# Reading an antibody interface on a putative pterin-4-alpha-carbinolamine dehydratase

An exposed tyrosine, with a tryptophan right behind it, sits in a loop of this target, a putative pterin-4-alpha-carbinolamine dehydratase from *Zhouia amylolytica*. Around it lie a helix carrying both acids and lysines, a short run of strand, and the chain's C-terminal end. The binder is an antibody Fv. Structures and effects alike are computed from modelled interfaces; nothing here was measured.

Target: MSILSEDLIKIKLQELEYWDYIDGALHTSLDFKSFRDAFAMMTRIAFEAEAQNHHPDWSNVYNNLSIKLFTHDAGGVTEKDIKMATSIENIIKGE

Starting antibody: VH: DVQLQESGPSLVKPSQTLSLTCSVTGDSKFPASRSWIRKFPGNRLEYMGYVSNSGETYYNPSLKSRISITRDTSKNQYYLDLNSVTTEDTATYYCANLRLNYWGQGTLVTVSA VL: DIVLTQSPATLSVTPGNSVSLSCRASQSVSILLHWYQQKSHESPRLLIKYAETRESGIPSRFRGRGRGTRFRLSINSVETEDFGMYFCQQDKTNPYTFGGGTKLEIK

Structure prediction before any mutation:
Amino acid sequence: MSILSEDLIKIKLQELEYWDYIDGALHTSLDFKSFRDAFAMMTRIAFEAEAQNHHPDWSNVYNNLSIKLFTHDAGGVTEKDIKMATSIENIIKGE
Amino acid sequence: DVQLQESGPSLVKPSQTLSLTCSVTGDSKFPASRSWIRKFPGNRLEYMGYVSNSGETYYNPSLKSRISITRDTSKNQYYLDLNSVTTEDTATYYCANLRLNYWGQGTLVTVSA
Amino acid sequence: DIVLTQSPATLSVTPGNSVSLSCRASQSVSILLHWYQQKSHESPRLLIKYAETRESGIPSRFRGRGRGTRFRLSINSVETEDFGMYFCQQDKTNPYTFGGGTKLEIK
Repeated sequence: MSILSEDLIKIKLQELEYWDYIDGALHTSLDFKSFRDAFAMMTRIAFEAEAQNHHPDWSNVYNNLSIKLFTHDAGGVTEKDIKMATSIENIIKGE
Repeated sequence: DVQLQESGPSLVKPSQTLSLTCSVTGDSKFPASRSWIRKFPGNRLEYMGYVSNSGETYYNPSLKSRISITRDTSKNQYYLDLNSVTTEDTATYYCANLRLNYWGQGTLVTVSA
Repeated sequence: DIVLTQSPATLSVTPGNSVSLSCRASQSVSILLHWYQQKSHESPRLLIKYAETRESGIPSRFRGRGRGTRFRLSINSVETEDFGMYFCQQDKTNPYTFGGGTKLEIK
């Protein structure tokens, strides 16, 4: 219902340095100096995800955090995904 | 701010591999998507390809299997290899971010016997 | 590939006058069309992104417009620092492509 076109997604991502649109979803891969730093960042992102009631599909292996954003109910990328990606971008840049 | 700088040989012989490095300095905390572009004599620009934030690559079909873009995230360096060069590969080579709003200085590579 | 055709190839202008540069795409690129300036011995500099949005730090005399297949870059009251090459570029479809350029020269 609110699925963004690929063109609009590209426009929305212009200010997001670390996010790409791949296979119908927003993706980022973040390499931290340590597992401790990766987990601390996951915790900060988790609080934001709960506040927005929009949760990432993500994985962590040691110092890497991979995040995928997609709106399952809509079957595509929506404004909710862009909002979450923007929030995450602001969090990681503020470190 | 982020700064990009290309380095590598300025002269390459035909049939050899052209190898360039893009070194990234400044406020780049995490791997980012980076592009390679070249400008031929006569002011024609060609987008060569990119490596994404996650390490996925895209290559311009015009370069087919001759091109490889790789990176070393621990050094914040991005690499271009172009195999089997000819004099038609003489160009100024640039690295840039994916959106092409930050470009390096460029490095002229001449392919000559 | 999407072909971008720029016209004219060369545009001669007296400083203080205004000019308009054209870029035509072989198929629709929506608003995913960008304008760059390149002076001699310099890297390309992004001027206008997404057809009409000026990049930060770009003087207001530069204005873009267009959608689909027809785009223009206007420069009001050309200054001596504006002479050089201008390129349009699309990122709607891979591979990204550039126009052949317009040379803006004095007189």

Numbering runs sequentially along each chain, so it differs from the usual antibody schemes. The tyrosine is Y18. In the starting model the heavy chain covers it with F30 and A32 and reaches the strands around D20 and S29, while the light chain lies along the helix from D7 to E15. Each round changes the parent sequence, meaning the best design so far.

## Heavy-chain D27R

Heavy-chain D27, in CDR-H1, only grazes target Y18. The substitution swaps an acid for a longer, basic side chain. The effect of D27R on binding is predicted to be neutral, and the parent sequence stands. R27 skims Y18 and K93, and since arginine and lysine are both positive, there is probably little attraction to win.

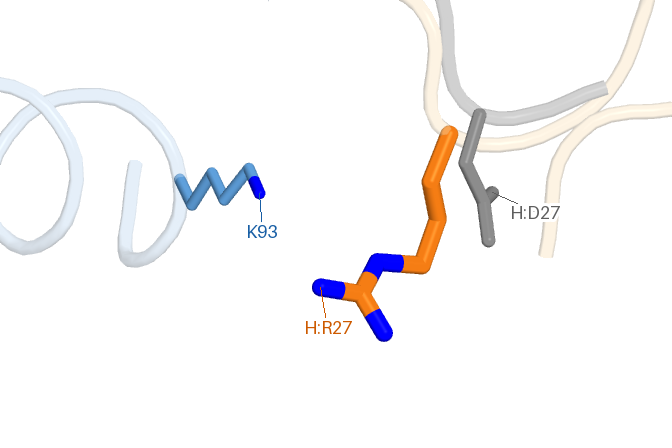
Heavy-chain D27R near target K93, with the old side chain in gray, the new one in orange and the target in blue. Here and below, any dashes link polar atoms that lie close in one sampled model; the text counts only contacts that most of the models share.

## Heavy-chain K29W/R99N

In CDR-H1, K29 hydrogen-bonds through its backbone to target Y18 and through its side chain to the backbone of K93. In CDR-H3, R99 lies against Q14 and its side chain bonds to the backbone of L16. Predicted affinity following K29W/R99N, with the parent sequence as reference, decreases sharply, so neither is kept. W29 now rests on F32, N99 hardly meets Q14, and N53 loses its contact with S29. The lost hydrogen bonds probably matter, but the pair cannot say which substitution does the damage.

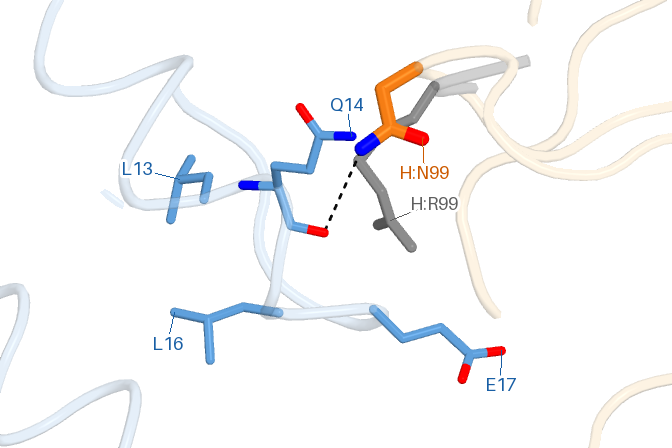
Heavy-chain R99N, from the K29W/R99N pair, with target L13, Q14, L16 and E17.

## Light-chain L32N

Light-chain L32, in CDR-L1, rests against target D7. According to the prediction, the L32N variant binds the target far worse than the parent sequence, which is retained. N32 makes only marginal contact with D7 and K10, and heavy-chain N53 trades its contacts with T28 and S29 for hydrogen bonds to D20 and the Y18 backbone. Asparagine is polar and offers less greasy surface than leucine, a likely part of the loss.

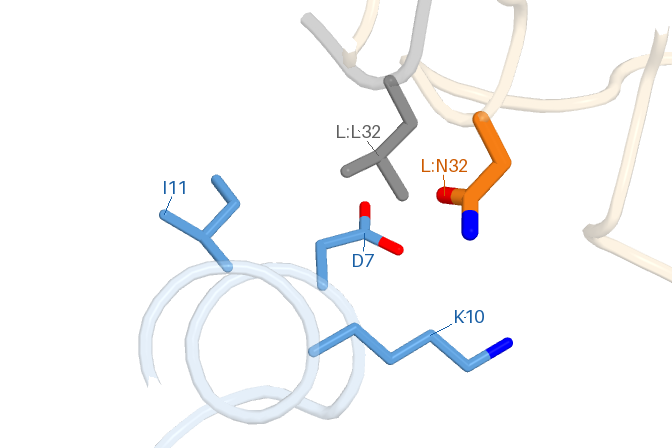
Light-chain L32N beside target D7, K10 and I11.

## Heavy-chain K29H

This round returns to K29 and its hydrogen bonds to Y18 and the K93 backbone, replacing it with the shorter histidine. K29H — predicted call: no difference; the parent sequence stays. H29 only brushes Y18, but neighboring S28 now contacts Y18 and hydrogen-bonds to it through its backbone. That may compensate, even though D27 ends up near E17, another negative charge.

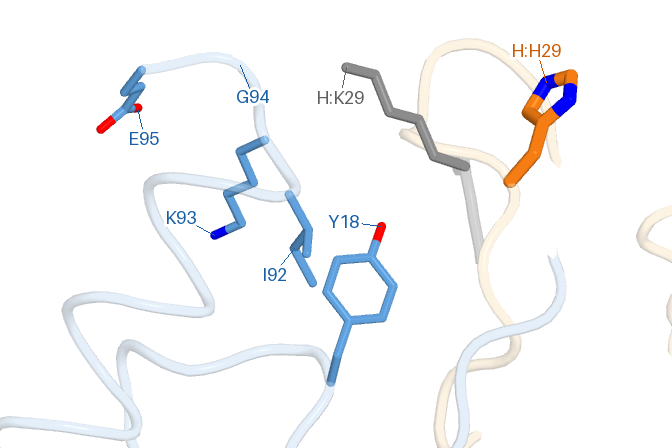
Heavy-chain K29H near target Y18, I92, K93, G94 and E95.

## Light-chain Y50I

Light-chain Y50, in CDR-L2, lies over target I11 and Q14. The substitution exchanges an aromatic ring for a smaller, branched aliphatic chain. Variant Y50I has a predicted affinity increased relative to the parent sequence, and it is carried forward. Its local contacts do not explain this, since I50 keeps Q14 but gives up I11. On the heavy chain, P31 now meets D31 and N53 hydrogen-bonds to T28 and the Y18 backbone, while K29's backbone bond to Y18 and N53's packing against T28 and S29 disappear.

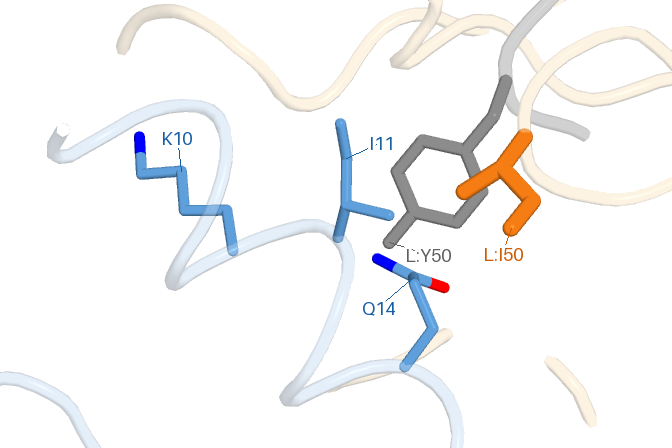
Light-chain Y50I over target K10, I11 and Q14.

## Light-chain D91H

In the new parent sequence, light-chain D91, in CDR-L3, hydrogen-bonds to target Q14. The effect of D91H on binding is predicted to be neutral, so D91 stays. H91 hardly reaches Q14, but H34 of the same chain picks up a hydrogen bond to that residue, which may balance the account.

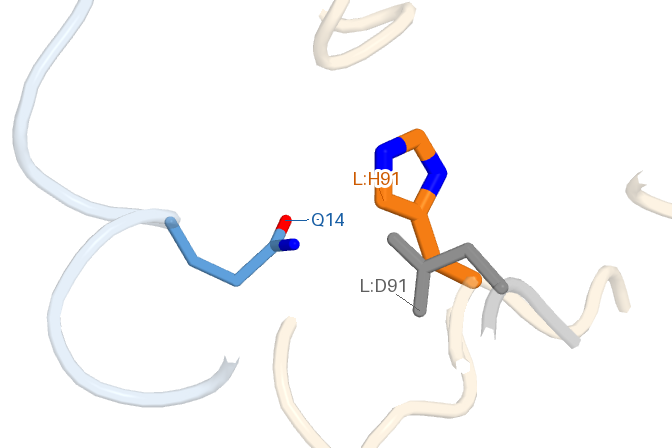
Light-chain D91H facing target Q14.

## Heavy-chain R99I

Here R99 is changed alone. Its side chain now hydrogen-bonds to the backbone of target L13, L16 and W19, and it lies against L13 and Q14. Predicted affinity following R99I, with the parent sequence as reference, decreases, and R99 is kept. I99 retains only Q14. Isoleucine's side chain cannot hydrogen-bond, which likely accounts for much of the loss; a new backbone bond from N53 to D20 and contact between light-chain K92 and D7 do not make up for it.

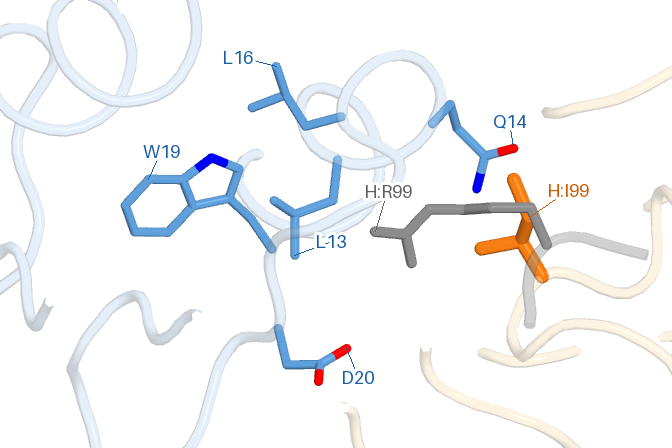
Heavy-chain R99I near target L13, Q14, L16, W19 and D20.

## Heavy-chain F30D

F30, in CDR-H1, nestles among target Y18, L30, D31, F32 and I92. The substitution puts a small acid there. According to the prediction, the F30D variant binds the target worse than the parent sequence, which is retained. The whole modelled pose moves, and D30 merely grazes S29. K29 reaches Y18 and I92 and P31 reaches W19, but A32 leaves Y18. A charged side chain is probably a poor substitute for an aromatic one in this largely hydrophobic spot.

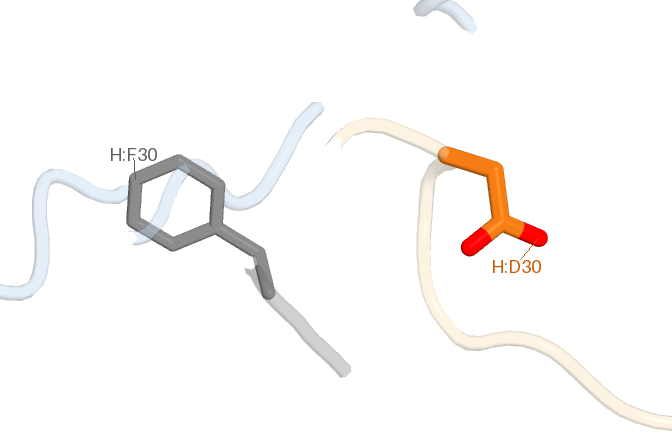
Heavy-chain F30D, with the old binder laid onto the new pose and no target residue close enough to be drawn.

## Light-chain L32E/K92W

L32 now rests against target K10 and I11, while K92, in CDR-L3, forms a salt bridge with D7 and a backbone hydrogen bond to K10. L32E/K92W — predicted call: far worse, and neither is kept. The model does not settle on a reliable arrangement, so the new contacts cannot be read. Tryptophan cannot replace K92's salt bridge, a plausible contributor, but the two effects are not separable.

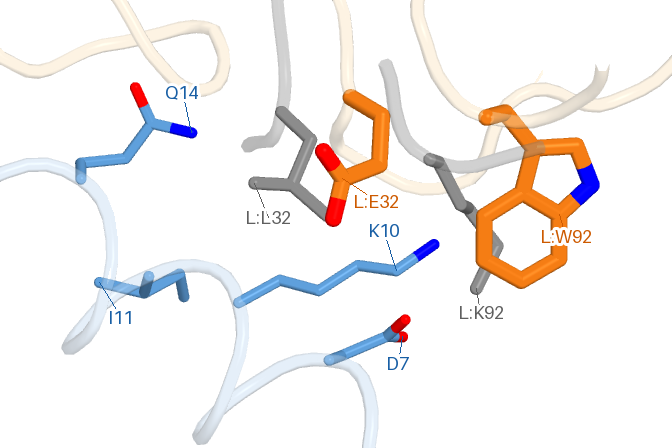
Light-chain L32E/K92W near target D7, K10, I11 and Q14.

## Light-chain D91F

Position 91 comes up again, with D91 still hydrogen-bonded to Q14, and this time the replacement is phenylalanine. Variant D91F has a predicted affinity increased relative to the parent sequence, and it is carried forward. F91 lies against both K10 and Q14, H34 hydrogen-bonds to Q14, and K92 gains contact with D7. The broad nonpolar ring likely covers more of the helix than either aspartate or histidine does.

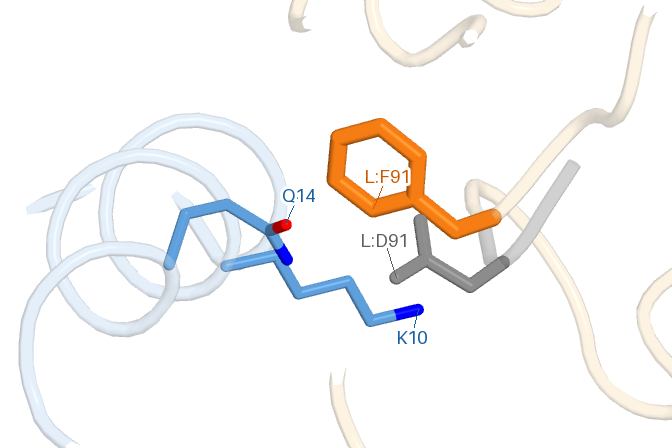
Light-chain D91F against target K10 and Q14.

## Heavy-chain S54T/E56R

Both residues belong to CDR-H2 and sit at the margin, S54 near target S29 and E56 near I22. The effect of S54T/E56R on binding is predicted to be neutral, and the parent sequence stands. T54 reaches H27 and T28 and R56 covers I22, but N53 loses its hydrogen bond to the S29 backbone. The new contacts and the lost bond may roughly cancel.

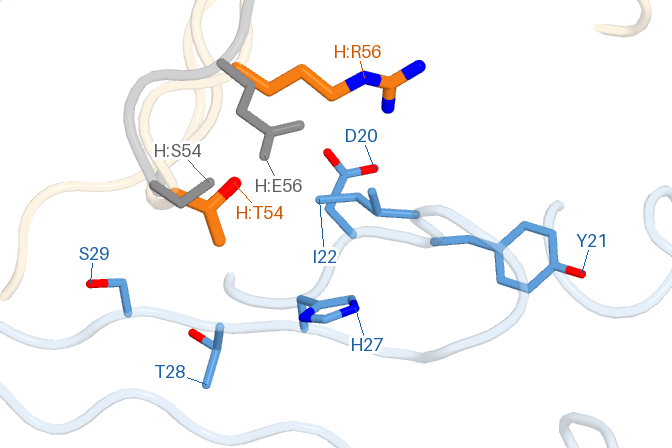
Heavy-chain S54T/E56R near target D20, Y21, I22, H27, T28 and S29.

## Heavy-chain S52L

S52, also in CDR-H2, just grazes target D20. Leucine is larger and nonpolar. Predicted affinity following S52L, with the parent sequence as reference, is maintained, so S52 stays for now. L52 does settle against D20 and I22; the contacts alone do not show why this brings no benefit.

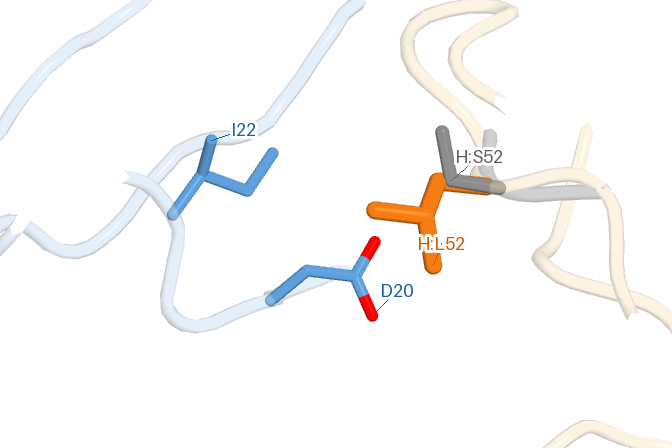
Heavy-chain S52L near target D20 and I22.

## Heavy-chain S52L/L98H

The same S52L is now joined by L98H in CDR-H3, where L98, like S52, has only slight contact with D20. According to the prediction, the S52L/L98H variant binds the target better than the parent sequence, and both substitutions are carried forward. L52 meets D20 and I22 as before and H98 still only skims D20, but neighboring R99 now forms a salt bridge with D20. That opposite-charge pairing may explain the improvement. S52L alone was neutral, so L98H appears to be needed, though it is never tested by itself.

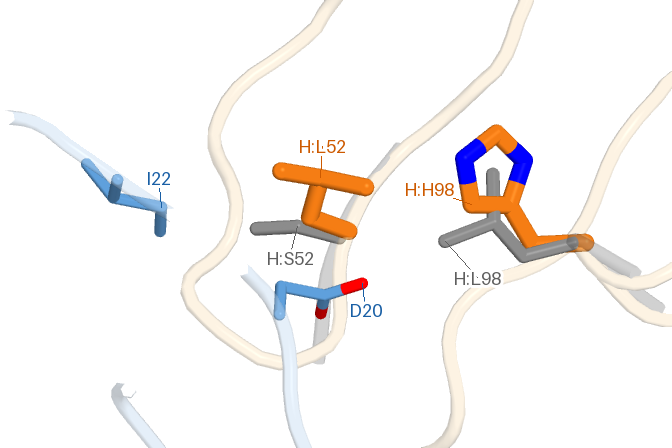
Heavy-chain S52L/L98H around target D20 and I22.

## Heavy-chain P31Y

P31, in CDR-H1, touches target D31. P31Y — predicted call: no difference, and proline stays. Y31 leaves D31 and brushes Y18 instead. The original contact was probably worth little.

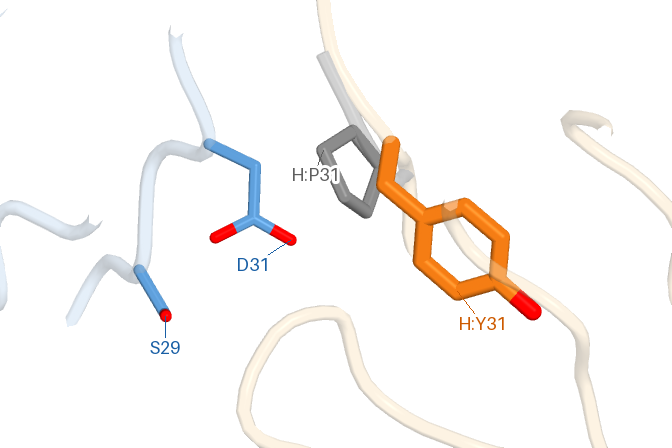
Heavy-chain P31Y near target S29 and D31.

## Light-chain I50Y

This round restores the original tyrosine at position 50, where I50 now covers both I11 and Q14. Variant I50Y has a predicted affinity matched to the parent sequence, and I50 stays. Y50 keeps both contacts and adds a hydrogen bond to E15, while F91 gives up its packing against Q14. These changes may offset each other, now that F91 is the neighbor.

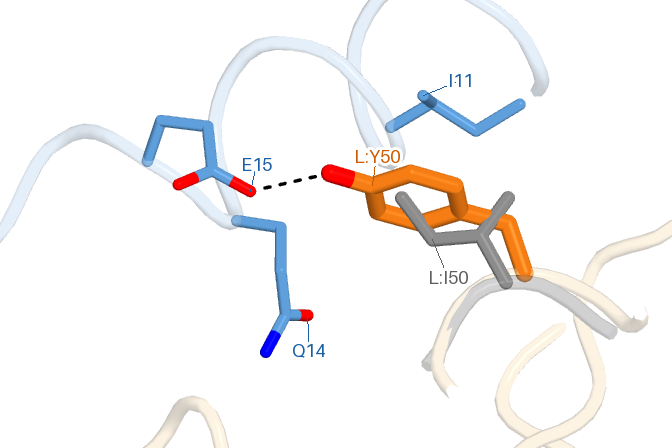
Light-chain I50Y near target I11, Q14 and E15.

## Heavy-chain F30Y with light-chain L32W

F30 still sits among Y18, L30, D31, F32 and I92, and L32 lies on D7, K10 and I11. Both replacements are aromatic. The combined effect of F30Y and L32W on binding is predicted to be negative, so neither is kept. Y30 loses L30 and D31 but reaches M41 and E95, and W32 holds all three of its contacts. Elsewhere L52 leaves I22 and the H34 bond to Q14 is lost, which may contribute; the pair hides which substitution is responsible.

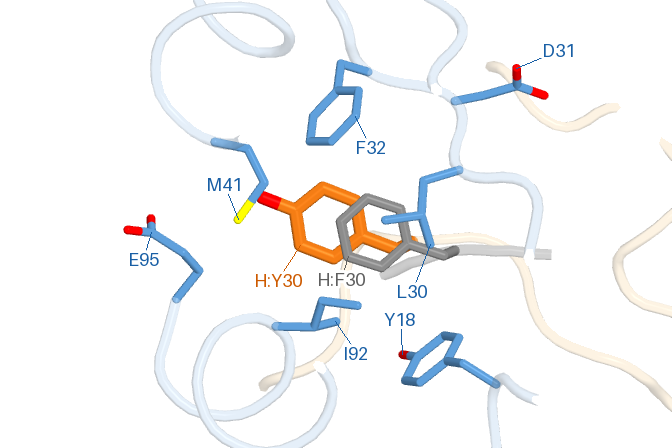
Heavy-chain F30Y, from the pair with light-chain L32W, near target Y18, L30, D31, F32, M41, I92 and E95.

## Heavy-chain P31V

P31, again touching D31, is replaced by a small aliphatic residue. Predicted affinity following P31V, with the parent sequence as reference, is maintained, and proline stays. V31 only brushes Y18, much as Y31 did, which suggests that this position has little influence.

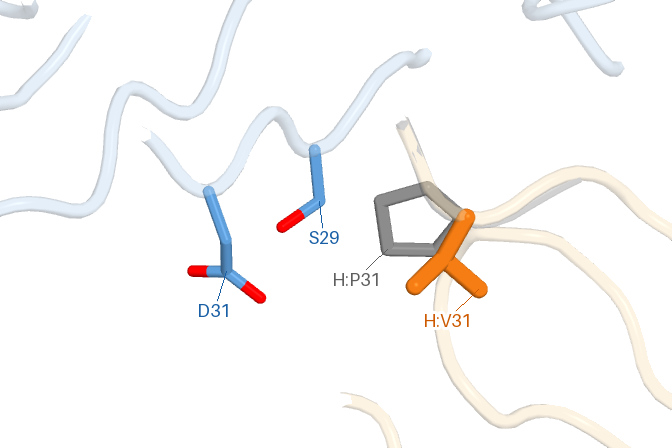
Heavy-chain P31V near target S29 and D31.

## Light-chain S30G

S30, in CDR-L1, makes slight contact with target D7. According to the prediction, the S30G variant binds the target no differently from the parent sequence, which is unchanged. G30 has no lasting contact with the target; with so little there to begin with, little was probably lost.

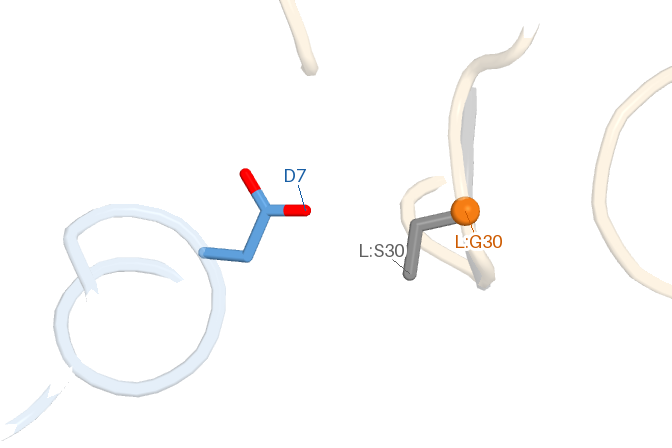
Light-chain S30G near target D7.

## The final design

The best design carries light-chain Y50I and D91F with heavy-chain S52L and L98H. Its predicted binding is far better than the starting antibody's, and its modelled interface is confident.

Final antibody: VH: DVQLQESGPSLVKPSQTLSLTCSVTGDSKFPASRSWIRKFPGNRLEYMGYVLNSGETYYNPSLKSRISITRDTSKNQYYLDLNSVTTEDTATYYCANHRLNYWGQGTLVTVSA VL: DIVLTQSPATLSVTPGNSVSLSCRASQSVSILLHWYQQKSHESPRLLIKIAETRESGIPSRFRGRGRGTRFRLSINSVETEDFGMYFCQQFKTNPYTFGGGTKLEIK

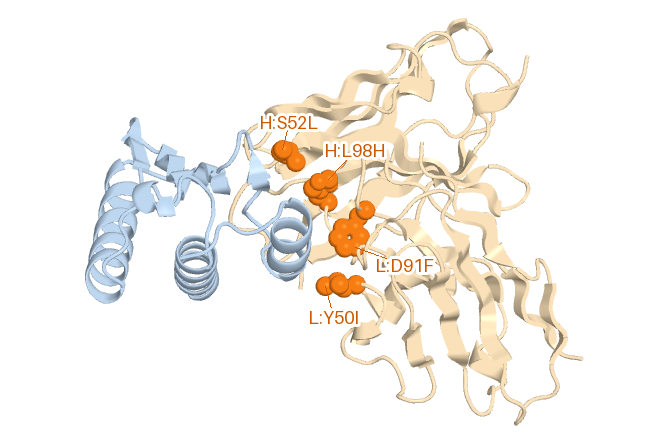
The whole final complex, with the target in pale blue, the binder in pale orange and the side chains that differ from the start as orange spheres.

## What this target wants from a binder

The predictions favor a hydrophobic aromatic at heavy-chain 30, set among Y18, F32 and I92. Aspartate there is unfavorable; tyrosine remains unresolved because it was tried only alongside L32W.

They also favor arginine at heavy-chain 99, which bonds to the backbone of the L13–W19 stretch and can pair with D20. Isoleucine loses those bonds, and asparagine fared badly in a pair. Beside it, L52 and H98 help together, while L52 alone does not.

On the light chain, position 32 wants a nonpolar side chain such as leucine over the D7–I11 helix, and asparagine is costly. Phenylalanine at 91 does better than aspartate or histidine. Isoleucine at 50 beat tyrosine when 91 was aspartate, but the two were equal once it was phenylalanine. Lysines at 49 and 92 match the acids E15 and D7. Keeping them is sensible, though K49 was never varied and K92 only in a pair.

Heavy-chain 27 and 31 and light-chain 30 tolerate the changes tried, as does heavy-chain 29 with histidine. What to avoid is an acid in the pocket around Y18, or giving up R99's hydrogen bonds for a merely greasy contact.